# Editing a minibinder against NrdH-redoxin

The target was NrdH-redoxin from a Chloroflexota bacterium.

Target sequence: MNNSDIKFYTATWCGYCQSLKAFMDRNEINYSSFDIDENPDKIDDLYKYQNGGRTIPMLVYSDDDHQVNPKPNDVLKKIQSLN

Starting binder sequence: SEERRRALRAVERLIREHRENPDFSQEDAERIAEEYGVSPFLAQHVHYALEGDPDVLYDIAEKGYDSEEADEELREELYDALELLRQ

All structures and binding outcomes described here were computed, and none was measured in an experiment.

## D66Y+E68D

In a binder loop, Asp66 made a backbone hydrogen bond to target Gln18, and Glu68 packed against target Trp13. D66Y+E68D made for a predicted binder about as good as the starting design, which remained the current lead. Tyr66 still hydrogen-bonded to Gln18, while the shorter Asp68 had no stable contact with the target. The Trp13 contact may have been worth little, or the tyrosine may have offset its loss.

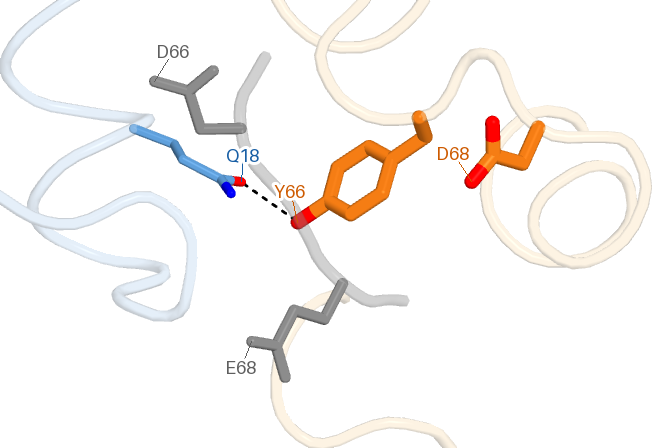
D66Y+E68D near target Gln18, with the old binder laid onto the new pose, old side chains in gray, new ones in orange and target residues in blue. Only one of the repeated predictions is pictured each time, with dashes for its possible hydrogen bonds; the description keeps to bonds found in a majority of the models.

## H45G+D59N

His45, in binder helix 3, lay against target Gly15 and hydrogen-bonded to target Ser19. Asp59, in helix 4, formed a salt bridge with target Arg26. The H45G+D59N mutant was predicted to bind far less strongly than the current lead, and it could not be placed reliably on the target. Glycine removes the side chain and tends to destabilize helices, while asparagine removes the charge needed for a salt bridge. Either could have been responsible.

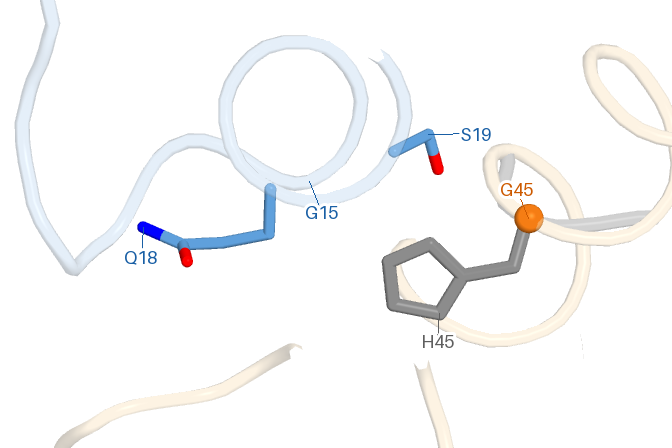
H45G beside target Gly15, Gln18 and Ser19.

## F41E+Y48V

Both edits replaced aromatic residues in binder helix 3. Phe41 packed against target Trp13 and Gly15, and Tyr48 against target Ser19, Leu20, Phe23 and Pro72. F41E+Y48V greatly weakened predicted binding and was dropped. No dependable binding mode emerged. Glutamate brought a charge to a largely nonpolar contact, and valine was probably too short to cover the tyrosine's patch, but these effects could not be separated.

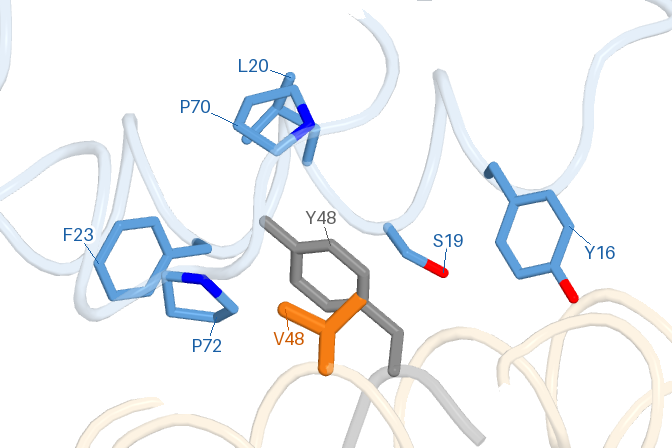
Y48V with target Tyr16, Ser19, Leu20, Phe23, Pro70 and Pro72.

## E68Y

This edit replaced binder Glu68, the loop residue resting against target Trp13. With E68Y in place, predicted binding stayed roughly level, and the current lead was kept. Tyr68 packed against target Gln18 instead, and binder Ser67 gained a contact with target Thr12. The loop apparently traded contacts for others of similar value.

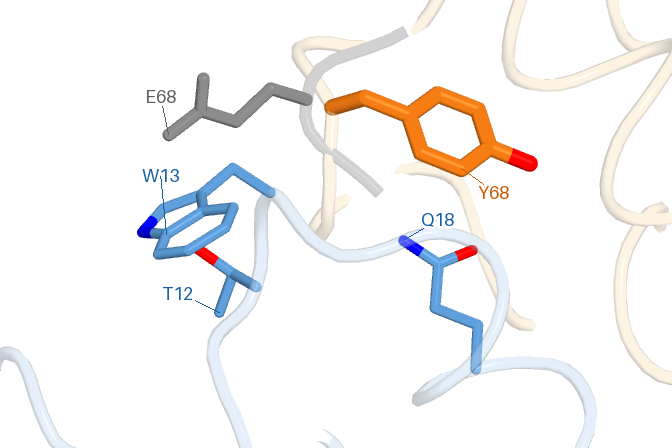
E68Y near target Thr12, Trp13 and Gln18.

## F41M

Binder Phe41, whose ring met target Trp13 and Gly15, was changed to methionine. The edit was expected to strengthen the complex, and this mutant became the current lead. Met41 only grazed target Thr12, Trp13, Gly15 and Gln18, so its contacts did not explain the gain. A flexible nonpolar side chain may have let the rest of helix 3 settle more comfortably than a rigid ring did.

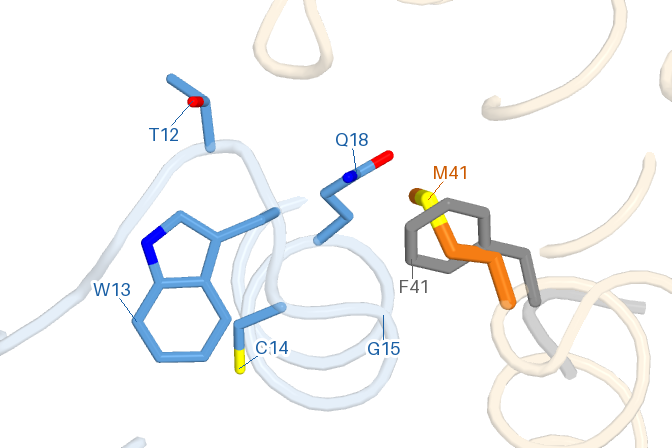
F41M among target Thr12, Trp13, Cys14, Gly15 and Gln18.

## Q26F+D66F

Gln26, in binder helix 2, packed against target Tyr16, while binder Asp66 had no lasting target contact in the current lead. The Q26F+D66F mutant was predicted to be affinity-lowering and was set aside. Phe26 kept the Tyr16 contact, and Phe66 only brushed target Gln18. The rings may have added exposed nonpolar surface for little extra packing, though it was unclear which edit cost more.

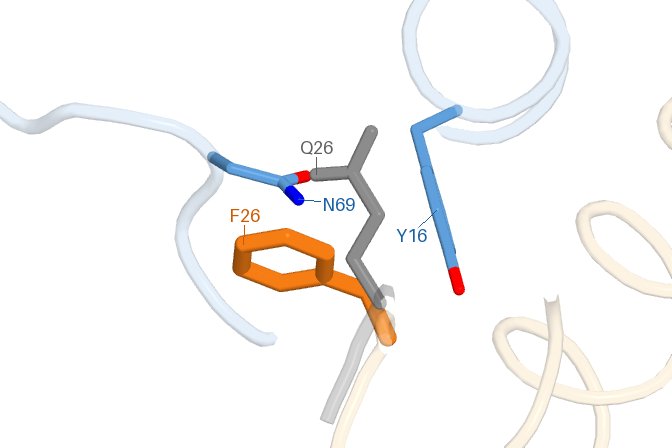
Q26F beside target Tyr16 and Asn69.

## V56T+S67Y

Val56, in binder helix 4, packed against target Ala22 and Phe23. Ser67, in a binder loop, had no consistent partner on the target. V56T+S67Y made for a better predicted binder, and both edits joined F41M in the current lead.

Threonine, which is shaped much like valine, kept the same contacts, and Tyr67 did not settle against the target. Elsewhere, binder Asp53 began packing against target Pro72, and binder Asp55 lost its backbone hydrogen bond to target Arg26. A small adjustment around helix 4 may have helped, but neither edit could be credited alone.

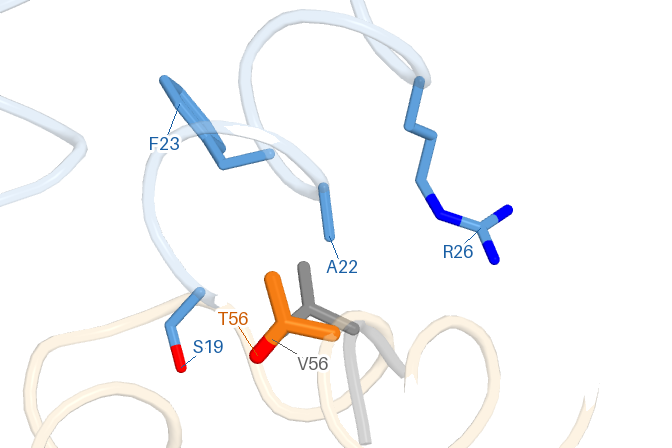
V56T with target Ser19, Ala22, Phe23 and Arg26.

## Y48F+D59E

Binder Tyr48 now touched target Tyr16 as well as Ser19, Leu20, Phe23 and Pro72, and binder Asp59 still paired with target Arg26. The Y48F+D59E mutant was predicted to bind less strongly than the current lead and was not kept.

Phe48 preserved most of the packing but lost Tyr16. Glu59 lay against Arg26 without a salt bridge, and binder Asp53 lost its contact with Pro72. Both edits were conservative, so the result suggested that the tyrosine hydroxyl, the precise reach of the aspartate, or both mattered.

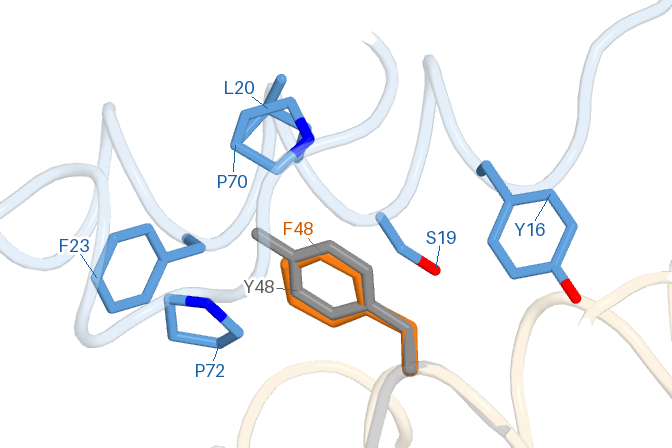
Y48F with target Tyr16, Ser19, Leu20, Phe23, Pro70 and Pro72.

## E30W+Y48T

Glu30, in binder helix 2, had only a marginal contact with target Tyr16, whereas binder Tyr48 covered the patch around target Leu20 and Phe23. E30W+Y48T sharply weakened predicted binding, so the current lead stood.

The binder shifted on the target. Trp30 packed against target Trp13, and Thr48 only skimmed Tyr16. Binder Met41 lost the contact it had by then made with target Cys14, binder Glu51 lost its salt bridge to target Lys71, and binder Asp53 left target Pro72. Threonine probably could not anchor helix 3, although the bulky tryptophan may also have displaced the binder.

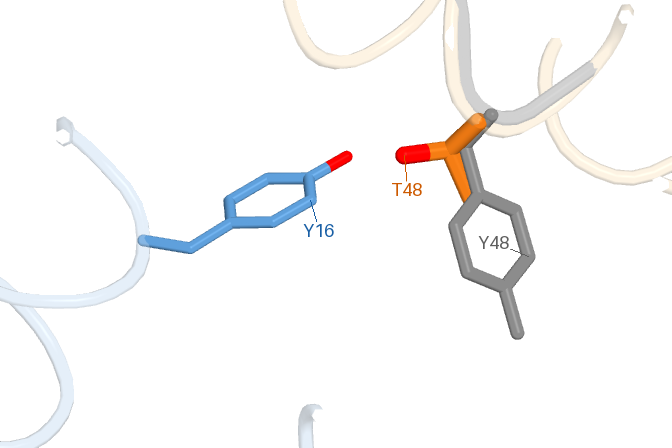
Y48T near target Tyr16, with the old binder laid onto the new pose.

## Y48E+Y67Q

These edits replaced binder Tyr48, which lay on the patch around target Leu20, Phe23 and Pro72, and binder Tyr67, which had no regular target contact. With Y48E+Y67Q in place, predicted binding fell steeply, and the mutant was discarded. Its position on the target was uncertain. Burying a carboxylate against nonpolar groups is costly, making Glu48 the likelier cause, though it was not tested alone.

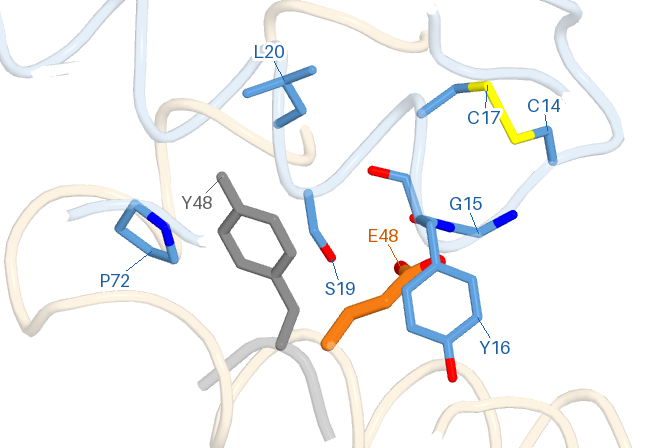
Y48E, with the mutant laid onto the earlier design's pose, beside target Cys14, Gly15, Tyr16, Cys17, Ser19, Leu20 and Pro72.

## H45G+D59E

Binder His45 packed against target Gly15 and hydrogen-bonded to both its backbone and target Ser19. Binder Asp59 held the salt bridge to target Arg26. H45G+D59E was expected to weaken the complex severely and was not carried forward. No trustworthy arrangement of the two proteins was found. D59E had been compatible with a defined complex when paired with Y48F, whereas both His45-to-glycine mutants lacked one, which pointed toward the missing histidine.

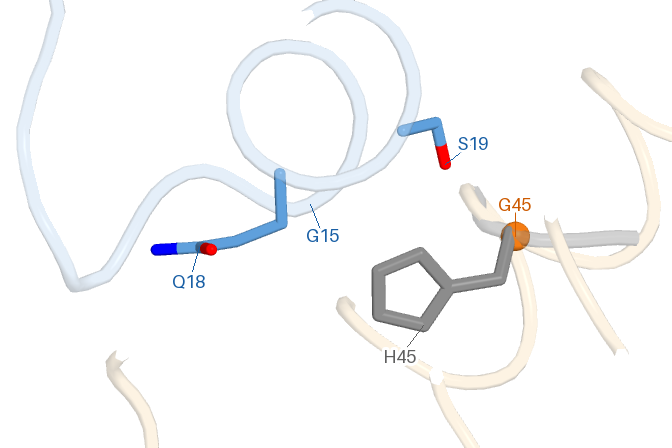
H45G near target Gly15, Gln18 and Ser19.

## E30F

Binder Glu30, in faint contact with target Tyr16, was changed to phenylalanine. The mutant was predicted to be strongly affinity-lowering, and the current lead was retained. Phe30 found no stable target contact, and binder Met41 lost its packing against target Cys14. These changes did not fully explain so large a drop. A bulky ring here may have disturbed neighboring binder residues, which would also mean that Trp30 could have contributed to the E30W+Y48T result.

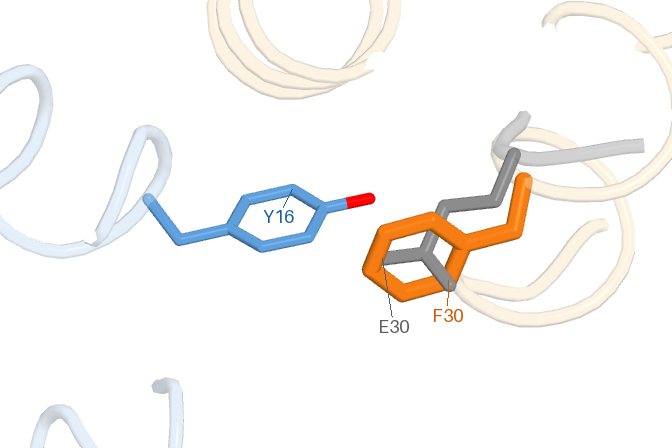
E30F near target Tyr16.

## Q26R+Y48D

Binder Gln26 rested against target Tyr16, which binder Tyr48 also touched, along with target Ser19, Leu20, Phe23 and Pro72. Q26R+Y48D made for a far worse predicted binder and was dropped. The complex could not be modelled with confidence. A short, charged aspartate was probably a poor substitute for a ring on this mostly nonpolar surface, while the effect of Arg26 in the binder remained unknown.

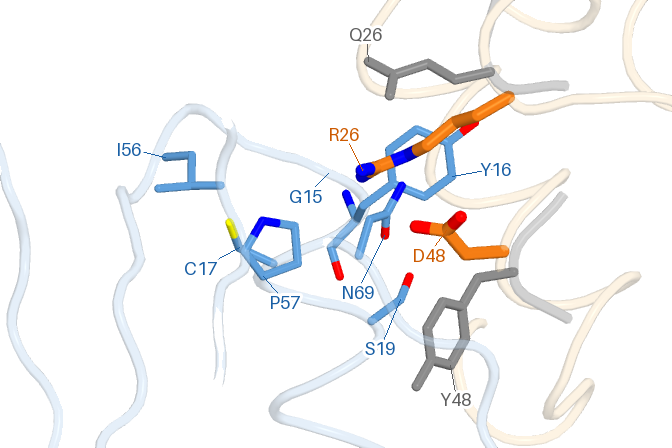
Q26R+Y48D, with the mutant laid onto the earlier design's pose, among target Gly15, Tyr16, Cys17, Ser19, Ile56, Pro57 and Asn69.

## E51N+T56V

Glu51, in binder helix 3, packed against target Lys71 and formed a salt bridge with it. Binder Thr56 touched target Ala22 and Phe23. The E51N+T56V mutant was predicted to bind more strongly and became the current lead, with position 56 restored to its starting residue.

Asn51 kept the packing against Lys71 without the salt bridge, and Val56 met target Ser19 and Phe23. Exposed salt bridges often contribute little because water competes for both charges, and valine may have suited Phe23 better than the more polar threonine. The paired edits left the source of the gain unresolved.

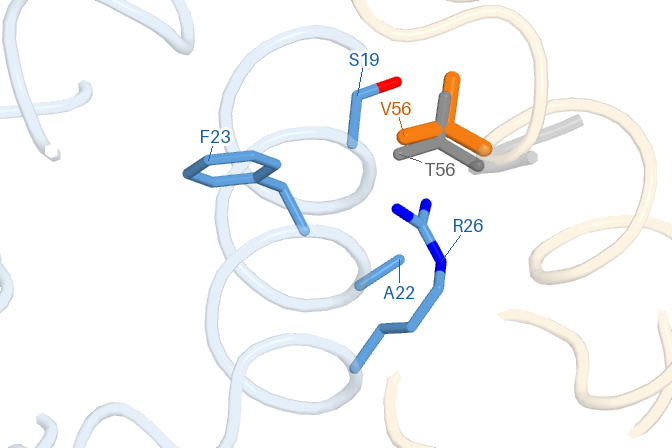
T56V with target Ser19, Ala22, Phe23 and Arg26.

## N51Y+D55A

Binder Asn51 lay against target Lys71, and Asp55, in binder helix 4, made only slight contact with target Arg26. N51Y+D55A greatly weakened predicted binding, and neither edit was kept.

Tyr51 packed against target Tyr16, Lys71 and Pro72 and hydrogen-bonded to target Asn69, while the Ala55 backbone bonded to Arg26. However, binder Gln44 lost its hydrogen bond to the Tyr16 backbone, and binder Asp53 lost its packing against target Phe23 and its salt bridge to Arg26. The new contacts seemed to come at the expense of more valuable ones.

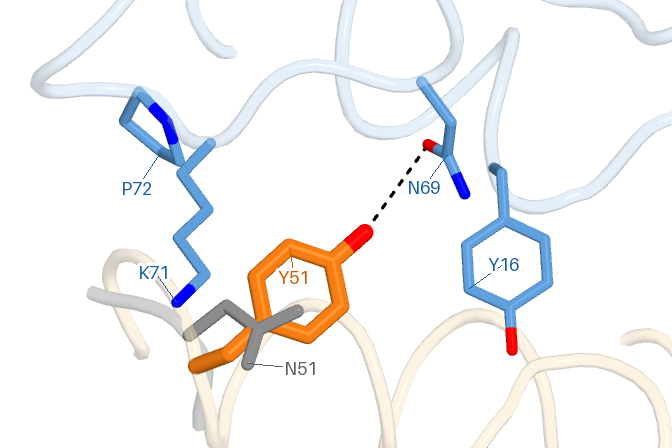
N51Y with target Tyr16, Asn69, Lys71 and Pro72.

## N51M+G52E

Binder Asn51 touched target Lys71, and Gly52, in the following binder loop, lightly met target Pro72. With N51M+G52E in place, predicted binding fell sharply, leaving the current lead as it was. No reliable docked structure was obtained. Glycine permits tight turns and close approaches, so glutamate may have strained the loop or crowded the target, though the methionine could also have contributed.

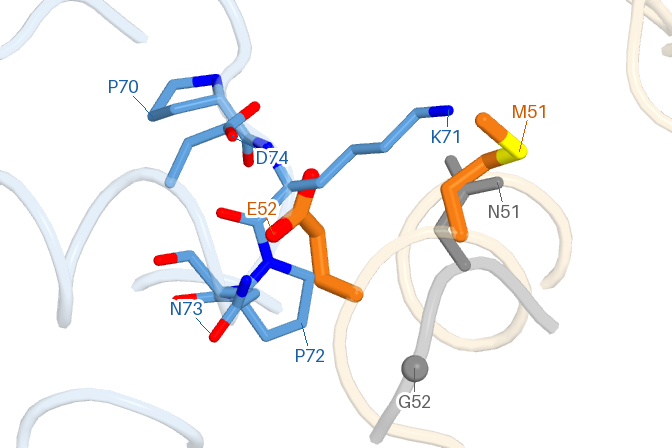
N51M+G52E, with the mutant laid onto the earlier design's pose, beside target Pro70, Lys71, Pro72, Asn73 and Asp74.

## H47Q

His47, in binder helix 3, both packed against and hydrogen-bonded to target Tyr16. H47Q was expected to weaken the complex greatly and was set aside. Gln47 retained the packing but not the hydrogen bond. Binder Gln26 gained a hydrogen bond to target Asn69, while binder Asp66 lost its backbone bond to target Gln18. This single edit suggested that the rigid histidine ring held its polar atoms in a position that flexible glutamine did not reproduce.

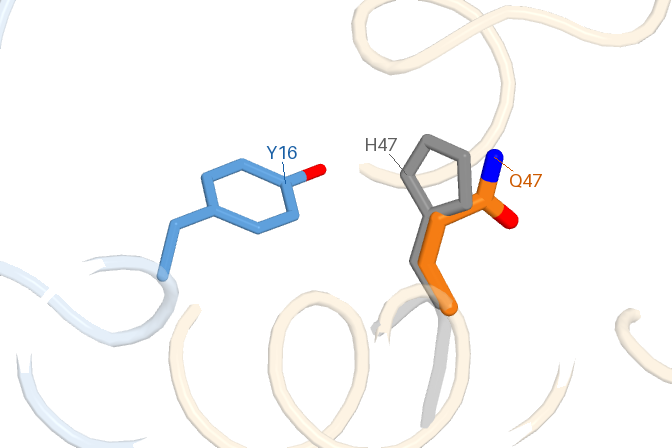
H47Q beside target Tyr16.

## D66N

In the current lead, binder Asp66 packed against target Gln18 and Lys21 and made a backbone hydrogen bond to Gln18. The D66N mutant was predicted to be roughly affinity-preserving, so the current lead was kept. Asn66 retained only the packing against Gln18. As with the earlier D66Y+E68D mutant, the result implied that a negative charge here was not essential.

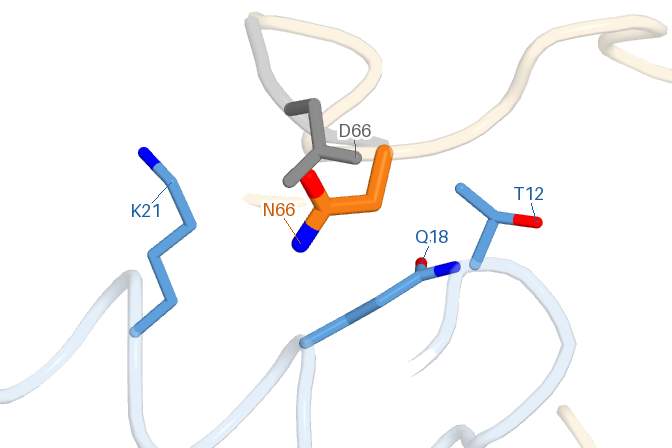
D66N near target Thr12, Gln18 and Lys21.

## The resulting design

The best design overall carried F41M+E51N+S67Y. It was predicted to bind far better than the starting binder, with a confidently modelled interface.

Final binder sequence: SEERRRALRAVERLIREHRENPDFSQEDAERIAEEYGVSPMLAQHVHYALNGDPDVLYDIAEKGYDYEEADEELREELYDALELLRQ

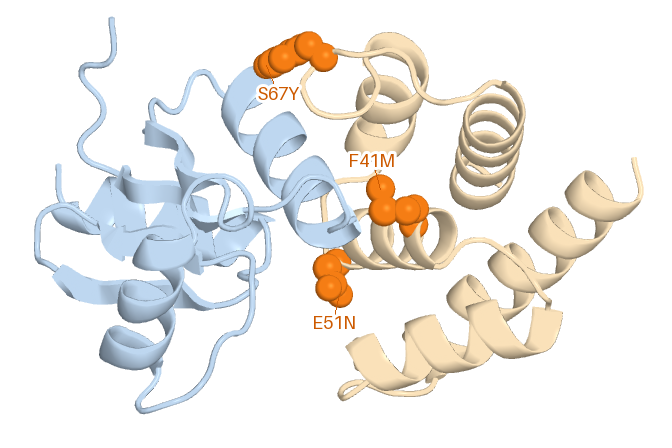
The whole final complex, with the target in pale blue, the binder in pale orange and side chains that differ from the start as orange spheres.

## What the target wants from a binder

The predictions favored an interface built on binder helix 3. Tyr48 covered target Ser19, Leu20, Phe23 and Pro72, His45 bonded to target Gly15 and Ser19, and His47 bonded to target Tyr16. Gln44, never edited, bonded to the target backbone at Gly15 and Tyr16. A flexible, nonpolar methionine was preferred to phenylalanine at binder position 41, ending up against target Cys14 and Gly15. Evidence was most direct for positions 41 and 47, where single edits were made.

Around this core, the favored binder had aspartates at 53 and 59 paired with target Arg26, a compact valine at 56 against target Phe23, and a small polar asparagine at 51 beside target Lys71. Binder Tyr67 eventually packed against target Lys21 and Asp25 and hydrogen-bonded to the latter, although its contribution was never isolated. Binder positions 66 and 68 were comparatively tolerant.

The predictions argued against small or charged residues at binder position 48, replacing either interface histidine, and aromatic bulk at 30. Less certainly, they also disfavored large side chains at 51 and replacing Gly52. Above all, they favored preserving the ring packing and hydrogen bonds of helix 3 over adding contacts at its edges.